# A minibinder for the IS166 transposase C homeodomain protein

The target is the Transposase C of IS166 homeodomain protein from Planctomycetia, or possibly one domain of it. The site is a largely hydrophobic stripe along its N-terminal helical stretch, edged by glutamates at one end and joined by a later helix at the other.

Target sequence: MNEGAASEIAELERELNRLQRSIRLAIEAQLRKFAGRSFGSLAENQQVATSIHALLDRHGLRVRCSECGHPAILRVSPRGGLAKGAFVFDHTIEGRRTFHGGRATMPELRLVSKPARKNSSRKAVG

Starting binder, 94 residues: QSYREFLLEDLDFIEEGEAIIKELARRRPSPEMQLAVSLYETAKDDYAVLIEIFGDDMTPELRRLLAQLRSLFVRLVAFMEEGDEEEEEEDEDQ

Here is the predicted structure of the unmutated complex.
């Protein structure tokens, strides 16, 4: 790789990183517009929730559970008798997996940083 | 043609570029080539998921950012296909 090429790829990296930060902010604004929506089927709702989590996780984010405030993963549960599933907040609280929510449509999403602040102070097992 | 359909066509080109970049990186491995592949894959996954989730409901701001990201994909492929120092003709890079 030539010296000019190495400089050019480094500049492209910086530009892409800036764009991804800007896209993250736009995603946060856009997600608020989707509150109250469903996407056609259980499988589509699950795919959307999975895609949202993957996107947020890549940007260092989680959703904030509206019931308890803990960082959570948005999922769609087939339980509860809803034909298209229920949107839930999936989190672990004091070592126990806990689910909140359960609406048929996407909840209003607030975003929080992943809990990296407690990287050395997390429980020893986990 | 809807905006979603326009972006899906661009995603096809983006996926073709991914195959090219991976082949070039395999033939000429280097830290720069590995970085280029990593940047491309990361950005492609975001691009595809944003189209799937938001489609034609994207804000103008998000649409503009995705257009800028699309331009970076094209430049990244061109960079890797040439494999050399760029010409001093910046008009070709605009």
């Amino acid at each position: 790789m030539n010296e000019g090429a190495a400089s050019e790829i480094a500049e492209l990296e910086r530009e892409l990183n800036r764009l991804q930060r800007s896209i993250r902010l736009a995603i946060e604004a856009q997600l608020r517009k989707f509150a109250g929506r469903s996407f056609g089927s259980l499988a589509e709702n699950q795919q959307v929730a999975t895609s949202i989590h993957a996107l947020l996780d890549r940007h260092g984010l989680r959703v904030r559970c509206s019931e308890c405030g803990h960082p959570a993963i948005l999922r769609v549960s087939p339980r509860g008798g809803l034909a298209k599933g229920a949107f839930v907040f999936d989190h672990t609280i004091e070592g126990r997996r806990t689910f909140h929510g359960g609406r048929a449509t996407m909840p209003e999403l607030r975003l929080v940083s992943k809990p990296a602040r407690k990287n050395s102070s997390r429980k020893a097992v986990g | 043609q809807s905006y979603r359909e326009f972006l899906l066509e661009d995603l096809d080109f983006i996926e073709e570029g991914e195959a090219i970049i991976k082949e070039l990186a395999r033939r000429r491995p280097s830290p720069e080539m590995q970085l280029a592949v990593s940047l491309y894959e990361t950005a492609k996954d975001d691009y595809a998921v944003l189209i799937e989730i938001f489609g034609d409901d994207m804000t103008p701001e998000l649409r503009r950012l995705l257009a800028q990201l699309r331009s970076l994909f094209v430049r990244l492929v061109a960079f890797m296909e040439e494999g050399d120092e760029e010409e001093e003709e910046e008009d070709e890079d605009q």

The binder lays helices 2 and 3 along target I9, L12, L16, L19, I23 and I27, with helix 2 also reaching target L55 and R58. All structures and binding effects here are computed, not measured. Each mutant is built on the running best and compared with it, and substitutions always refer to the binder.

## 1. R28E/L65E/F79Y

R28E/L65E/F79Y is predicted to impair binding, so the starting design stays. Binder L65 rests against target S22 and I23, which glutamate only grazes, plausibly a poor trade on a hydrophobic surface. Binder Y79 keeps the ring's contacts and adds a hydrogen bond to the target A5 backbone, while position 28 makes no steady contact.

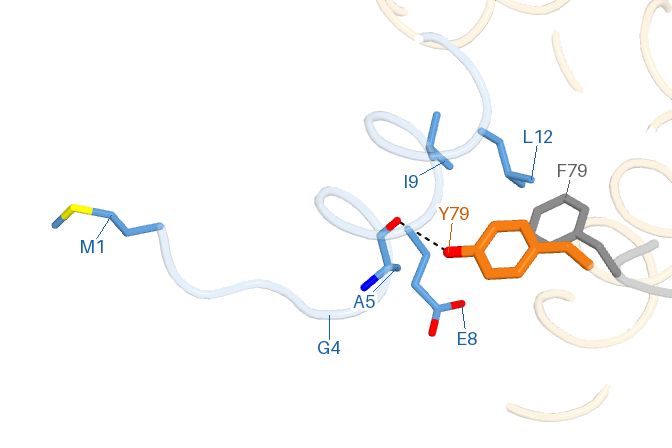
F79Y beside target A5, E8, I9 and L12, with the old side chain gray, the new one orange and target residues blue. Here and below, any dashes link polar atoms that lie close in one sampled model; some don't hold up in repeat predictions, and the text doesn't count them.

## 2. I53F/D57N/S71D

With I53F/D57N/S71D the modelled interface improves, giving a new running best. The pose shifts, and binder position 53 moves from target S51 and I52 to I27 and L55. Aromatic packing may outweigh two apparent costs: binder position 57 loses its backbone hydrogen bond to target Q30, and binder D71 approaches the like charge of target E15.

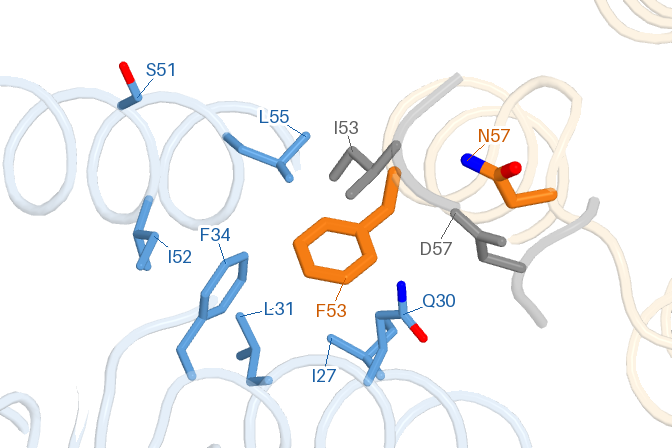
I53F/D57N with target I27, Q30, S51, I52 and L55.

## 3. L35F/D45A/F54L

L35F/D45A/F54L is predicted to diminish binding and is dropped. At binder position 54, leucine keeps target Q30 but exchanges I27 for the smaller A26, a possible source of the loss. Binder F35 retains target I9 and E13, and D45A removes only a faint contact with target H59.

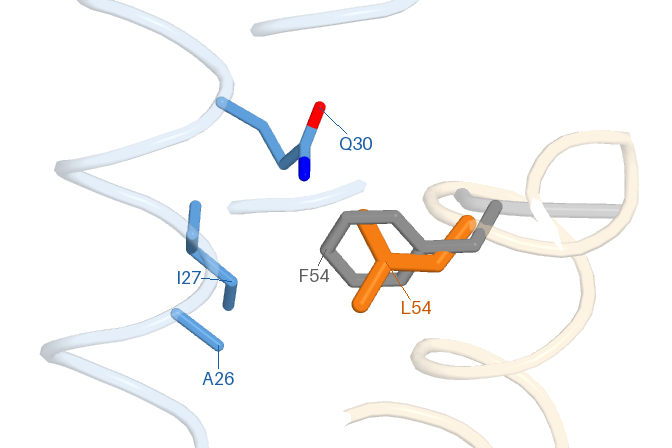
F54L with target A26, I27 and Q30.

## 4. E32I/F54Q/F79N

The modelled interface deteriorates sharply with E32I/F54Q/F79N. The binder can no longer be placed reliably, so there are no new contacts to read. Polar amides probably substitute poorly for the rings that covered target I27 and Q30 at one end and A5, E8 and I9 at the other.

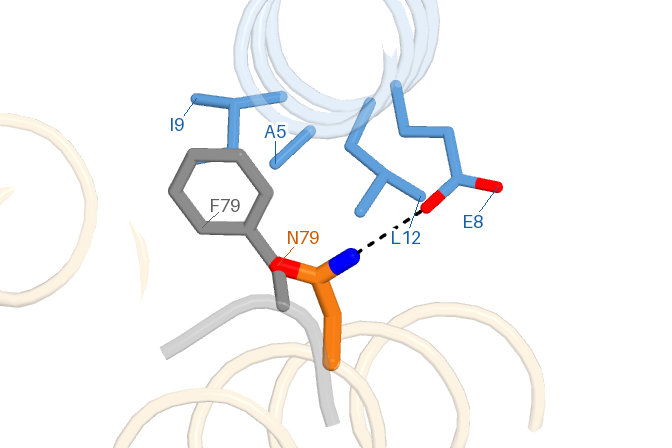
F79N with target A5, E8, I9 and L12.

## 5. E32M

E32M leaves predicted binding about the same and is not kept. Methionine meets target A5 and A6 where glutamate met A5 and I9, apparently an even exchange.

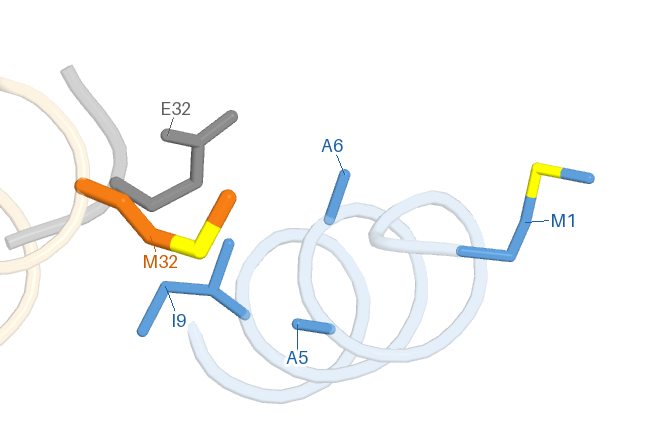
E32M with target M1, A5, A6 and I9.

## 6. F53L/R75E/E82R

F53L/R75E/E82R is predicted to impair binding. Binder L53 holds target L55 but loses I27, and R75E turns a salt bridge with target E15 into a meeting of like charges. Binder R82 gains a salt bridge to target E8, seemingly too little to compensate.

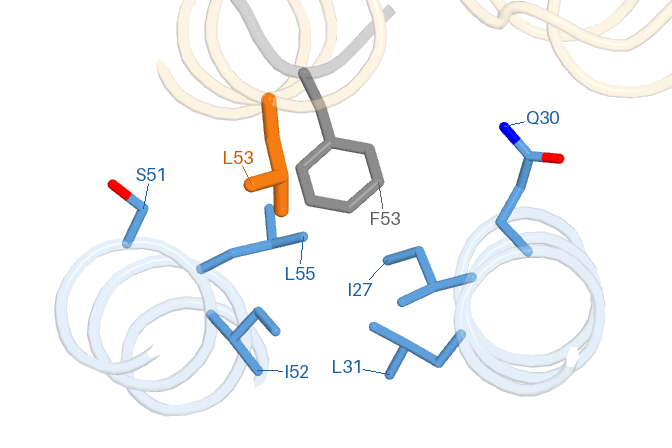
F53L with target I27, Q30, L31 and L55.

## 7. T42G/D46G/E82K

T42G/D46G/E82K is predicted to boost binding and becomes the running best. Binder K82 replaces repulsion from target E8 with a salt bridge, this time with binder F53 and R75 intact. The glycines loosen contact with target L16 and I23, so the charge reversal is the easiest explanation, although it is not isolated.

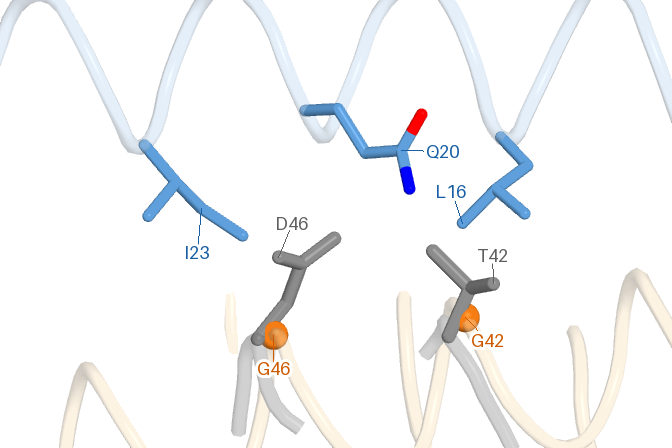
T42G/D46G with target L16, Q20 and I23.

## 8. S2T/A48L/L62V

The modelled interface improves with S2T/A48L/L62V, and all three carry forward. The contacts do not explain why: binder position 2 has no steady partner, 48 skims target H59 as before, and 62 loses a marginal contact with target A26.

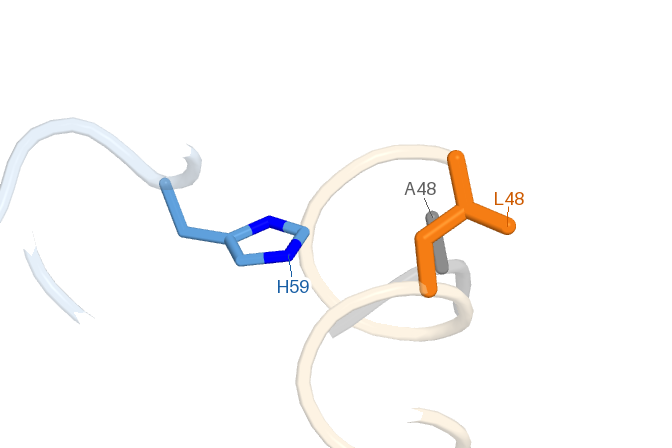
A48L beside target H59.

## 9. L35A/L65V/L69R

L35A/L65V/L69R is predicted to impair binding severely, leaving no trustworthy placement of the binder. The leucines had covered target I9, E13, L19, S22 and I23. Shortening two and making the third charged probably strips away too much hydrophobic contact.

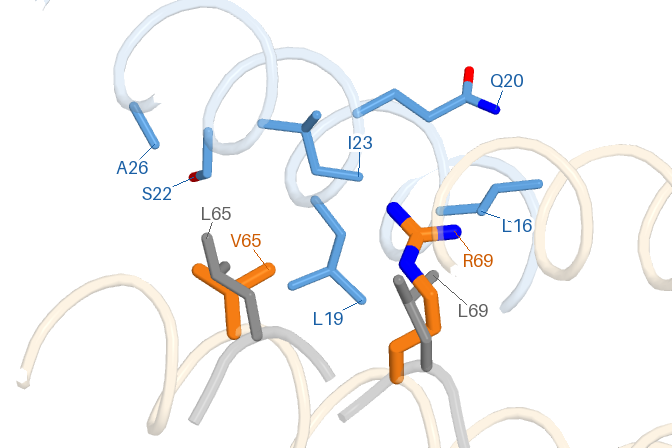
L65V/L69R with target L16, L19, S22 and I23.

## 10. F53L/L72I/E90K

With F53L/L72I/E90K the modelled interface deteriorates. Binder L53 keeps target I27 and L55 but lacks the ring's reach to L31 and L56. Binder L72 sat against target L12 and L16, whereas the β-branched isoleucine makes only glancing contacts. Either loss could matter, while binder position 90 stays off the interface.

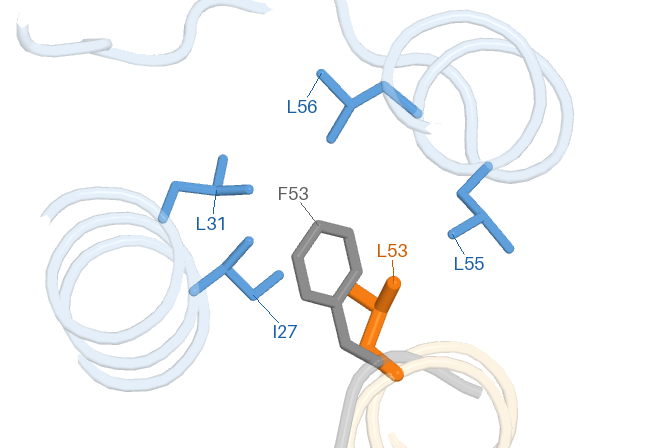
F53L with target I27, L31, L55 and L56.

## 11. L35I/G46R/V74A

L35I/G46R/V74A is predicted to diminish binding. Binder R46 gains contact with target Q20 and I23 and a hydrogen bond to the H59 backbone, but partly burying its charge may cost more than these return. Binder I35 also loses target E13, and position 74 has no steady partner.

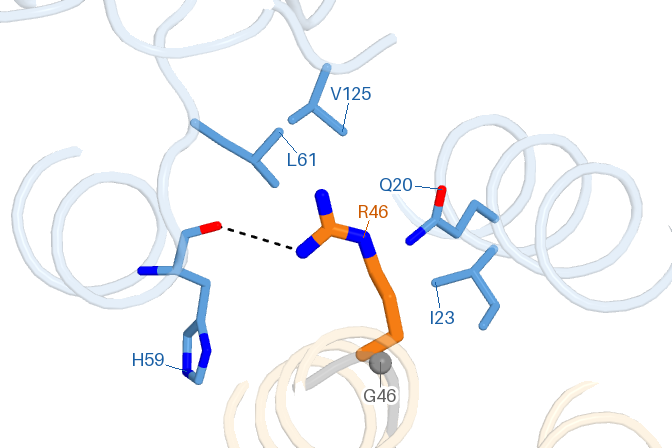
G46R with target Q20, I23, H59 and L61.

## 12. V49L

V49L is predicted to improve binding and joins the running best. Valine touched target I27 and H59, and leucine, one carbon larger, also reaches I23 and L55. This lone substitution earns the credit, probably by filling the space between the target helices more fully.

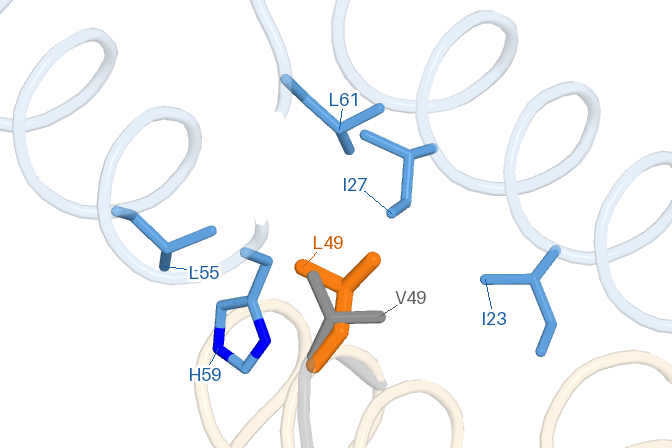
V49L with target I23, I27, L55 and H59.

## 13. G42Y/L72F/F79V

G42Y/L72F/F79V makes little difference to predicted binding and is set aside. Binder Y42 settles against target L16 and Q20, with a backbone hydrogen bond to the latter, and binder F72 keeps target L12 and L16. Binder V79 lets go of target I9 and L12, so gains and losses may cancel.

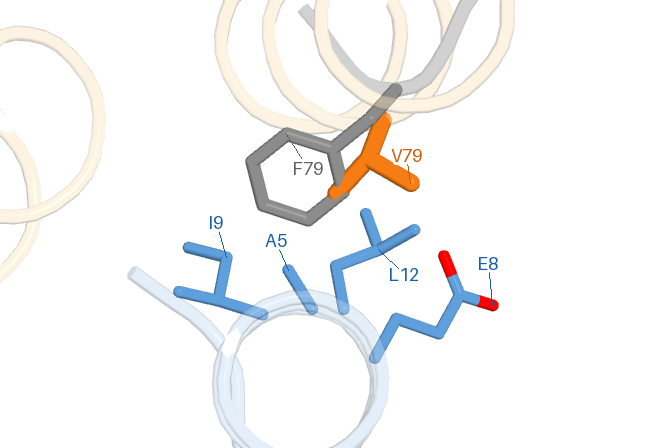
F79V with target A5, E8, I9 and L12.

## 14. L49Y/F54Y/L72I

The modelled interface deteriorates greatly with L49Y/F54Y/L72I. Binder Y49 loses target I23 and L55, while binder Y54 hydrogen-bonds to the target A26 backbone but leaves I27. Isoleucine at binder position 72 again sits loosely. Hydrophobic packing thins at all three positions, which may explain the size of the drop.

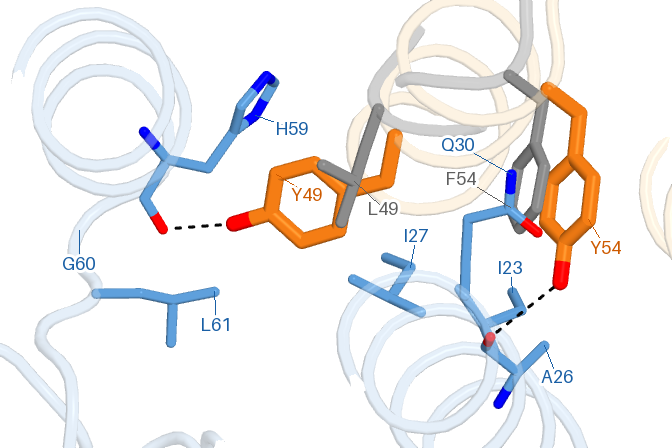
L49Y/F54Y with target I23, A26, I27, Q30 and H59.

## 15. L39V

Predicted binding holds roughly level with L39V, and the running best keeps leucine. Valine retains target E13 and L16 but gives up I9 and L12. Binder E32 and A36 pick up target I9, perhaps covering the loss.

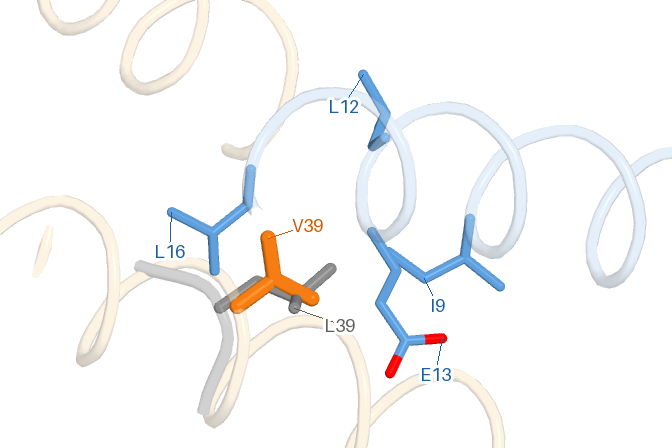
L39V with target I9, L12, E13 and L16.

## 16. L65W

L65W is predicted to impair binding. Tryptophan adds target L19 and A26 to the existing S22 and I23 contacts, yet binder L72 comes away from target L12. The bulky ring may disturb how the rest of helix 3 sits.

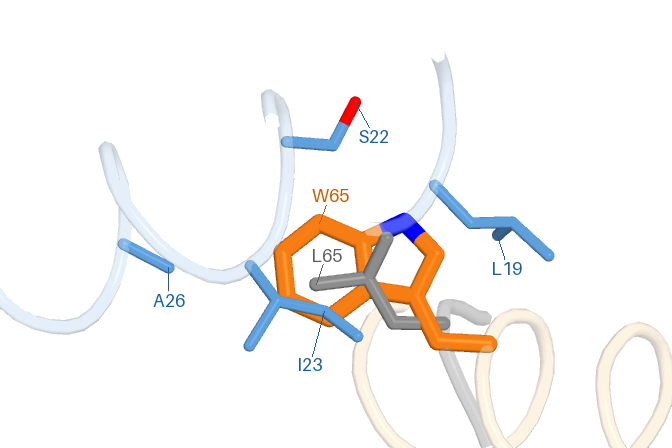
L65W with target L19, S22, I23 and A26.

## 17. L48V

L48V is predicted to be about neutral and is not retained. Valine makes firmer contact with target H59, possibly offset by binder L49 losing target I23.

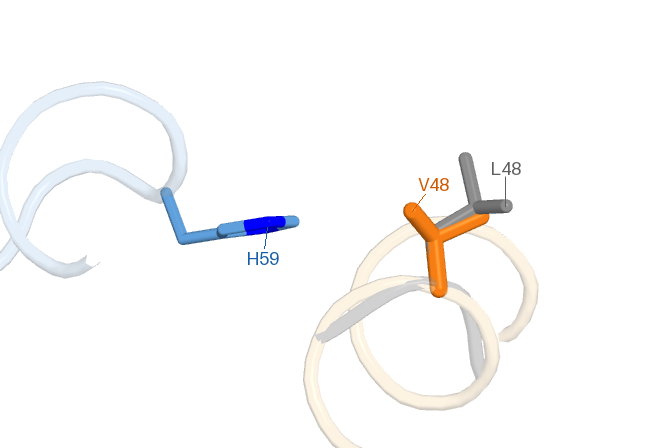
L48V beside target H59.

## 18. L49Q/F53V/L69Y

L49Q/F53V/L69Y is predicted to diminish binding substantially. Binder Q49 loses target I27 and L55, and binder V53 loses target Q30 and L31. Binder Y69 gains target I23 as binder L65 loses it. The likeliest cause is a weakened hydrophobic cluster between the target helices.

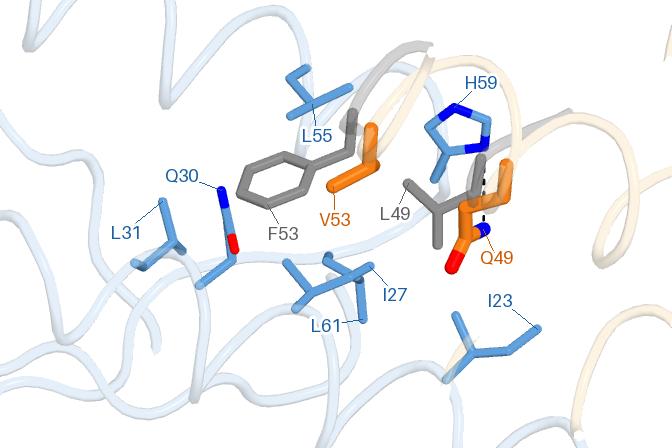
L49Q/F53V with target I23, I27, Q30, L31, L55 and H59.

## 19. F6K/L7A/D56E

The modelled interface is essentially unchanged by F6K/L7A/D56E, so the running best stands. These binder positions, in helix 1 and a loop, make no lasting target contact before or after.

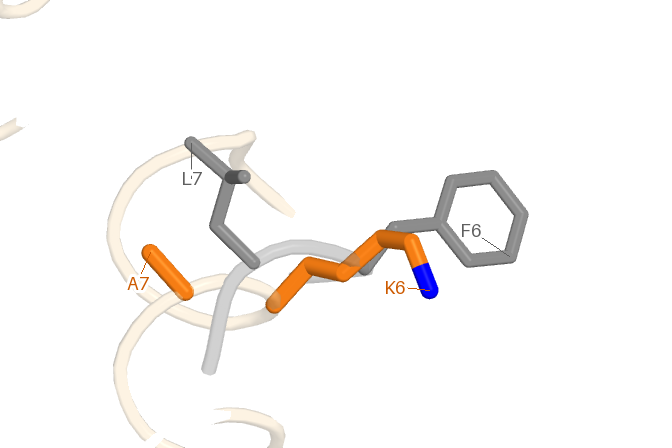
F6K/L7A, with no target residue near enough to draw.

## What the target wants

The best design overall is mutant 12, carrying S2T/T42G/D46G/A48L/V49L/I53F/D57N/L62V/S71D/E82K. It is predicted to bind far better than the start, with a confidently modelled interface.

Final sequence: QTYREFLLEDLDFIEEGEAIIKELARRRPSPEMQLAVSLYEGAKDGYLLLIEFFGDNMTPEVRRLLAQLRDLFVRLVAFMEKGDEEEEEEDEDQ

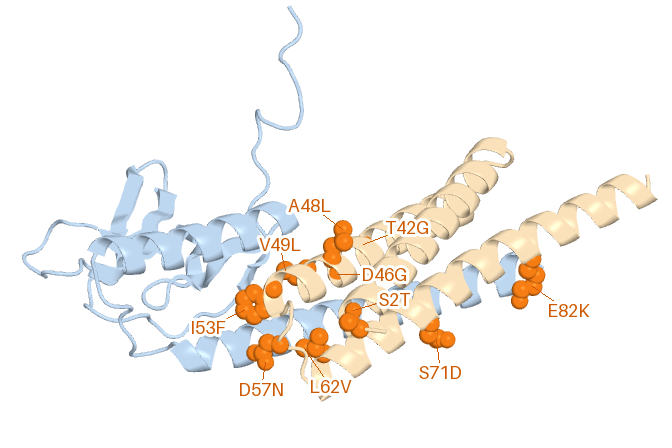
The final complex, with the target pale blue, the binder pale orange and side chains that differ from the start as orange spheres.

The predictions favor a hydrophobic cluster of binder L49, F53 and F54 over target I23, I27, Q30 and L55. Leucine at 49 has direct support, while the case for the phenylalanines rests on combined substitutions. Binder leucines 35, 39, 65, 69, 72 and 76, together with F79, extend the cover along the target stripe to I9, and position 39 also accepts valine.

At the rim, the favored design pairs binder R75 with target E15, binder K82 with target E8, and binder E52 with target R58. Binder D45 and E52 also hydrogen-bond to target H59.

The predictions disfavor tryptophan at binder position 65. Less certainly, because the substitutions came in groups, they argue against smaller side chains at 53 and 54, polar ones at 49, 54, 65 and 69, isoleucine at 72, arginine at 46 and an acid at 75. Across these models, well-fitted hydrophobic side chains are a better guide than extra bulk or an added hydrogen bond.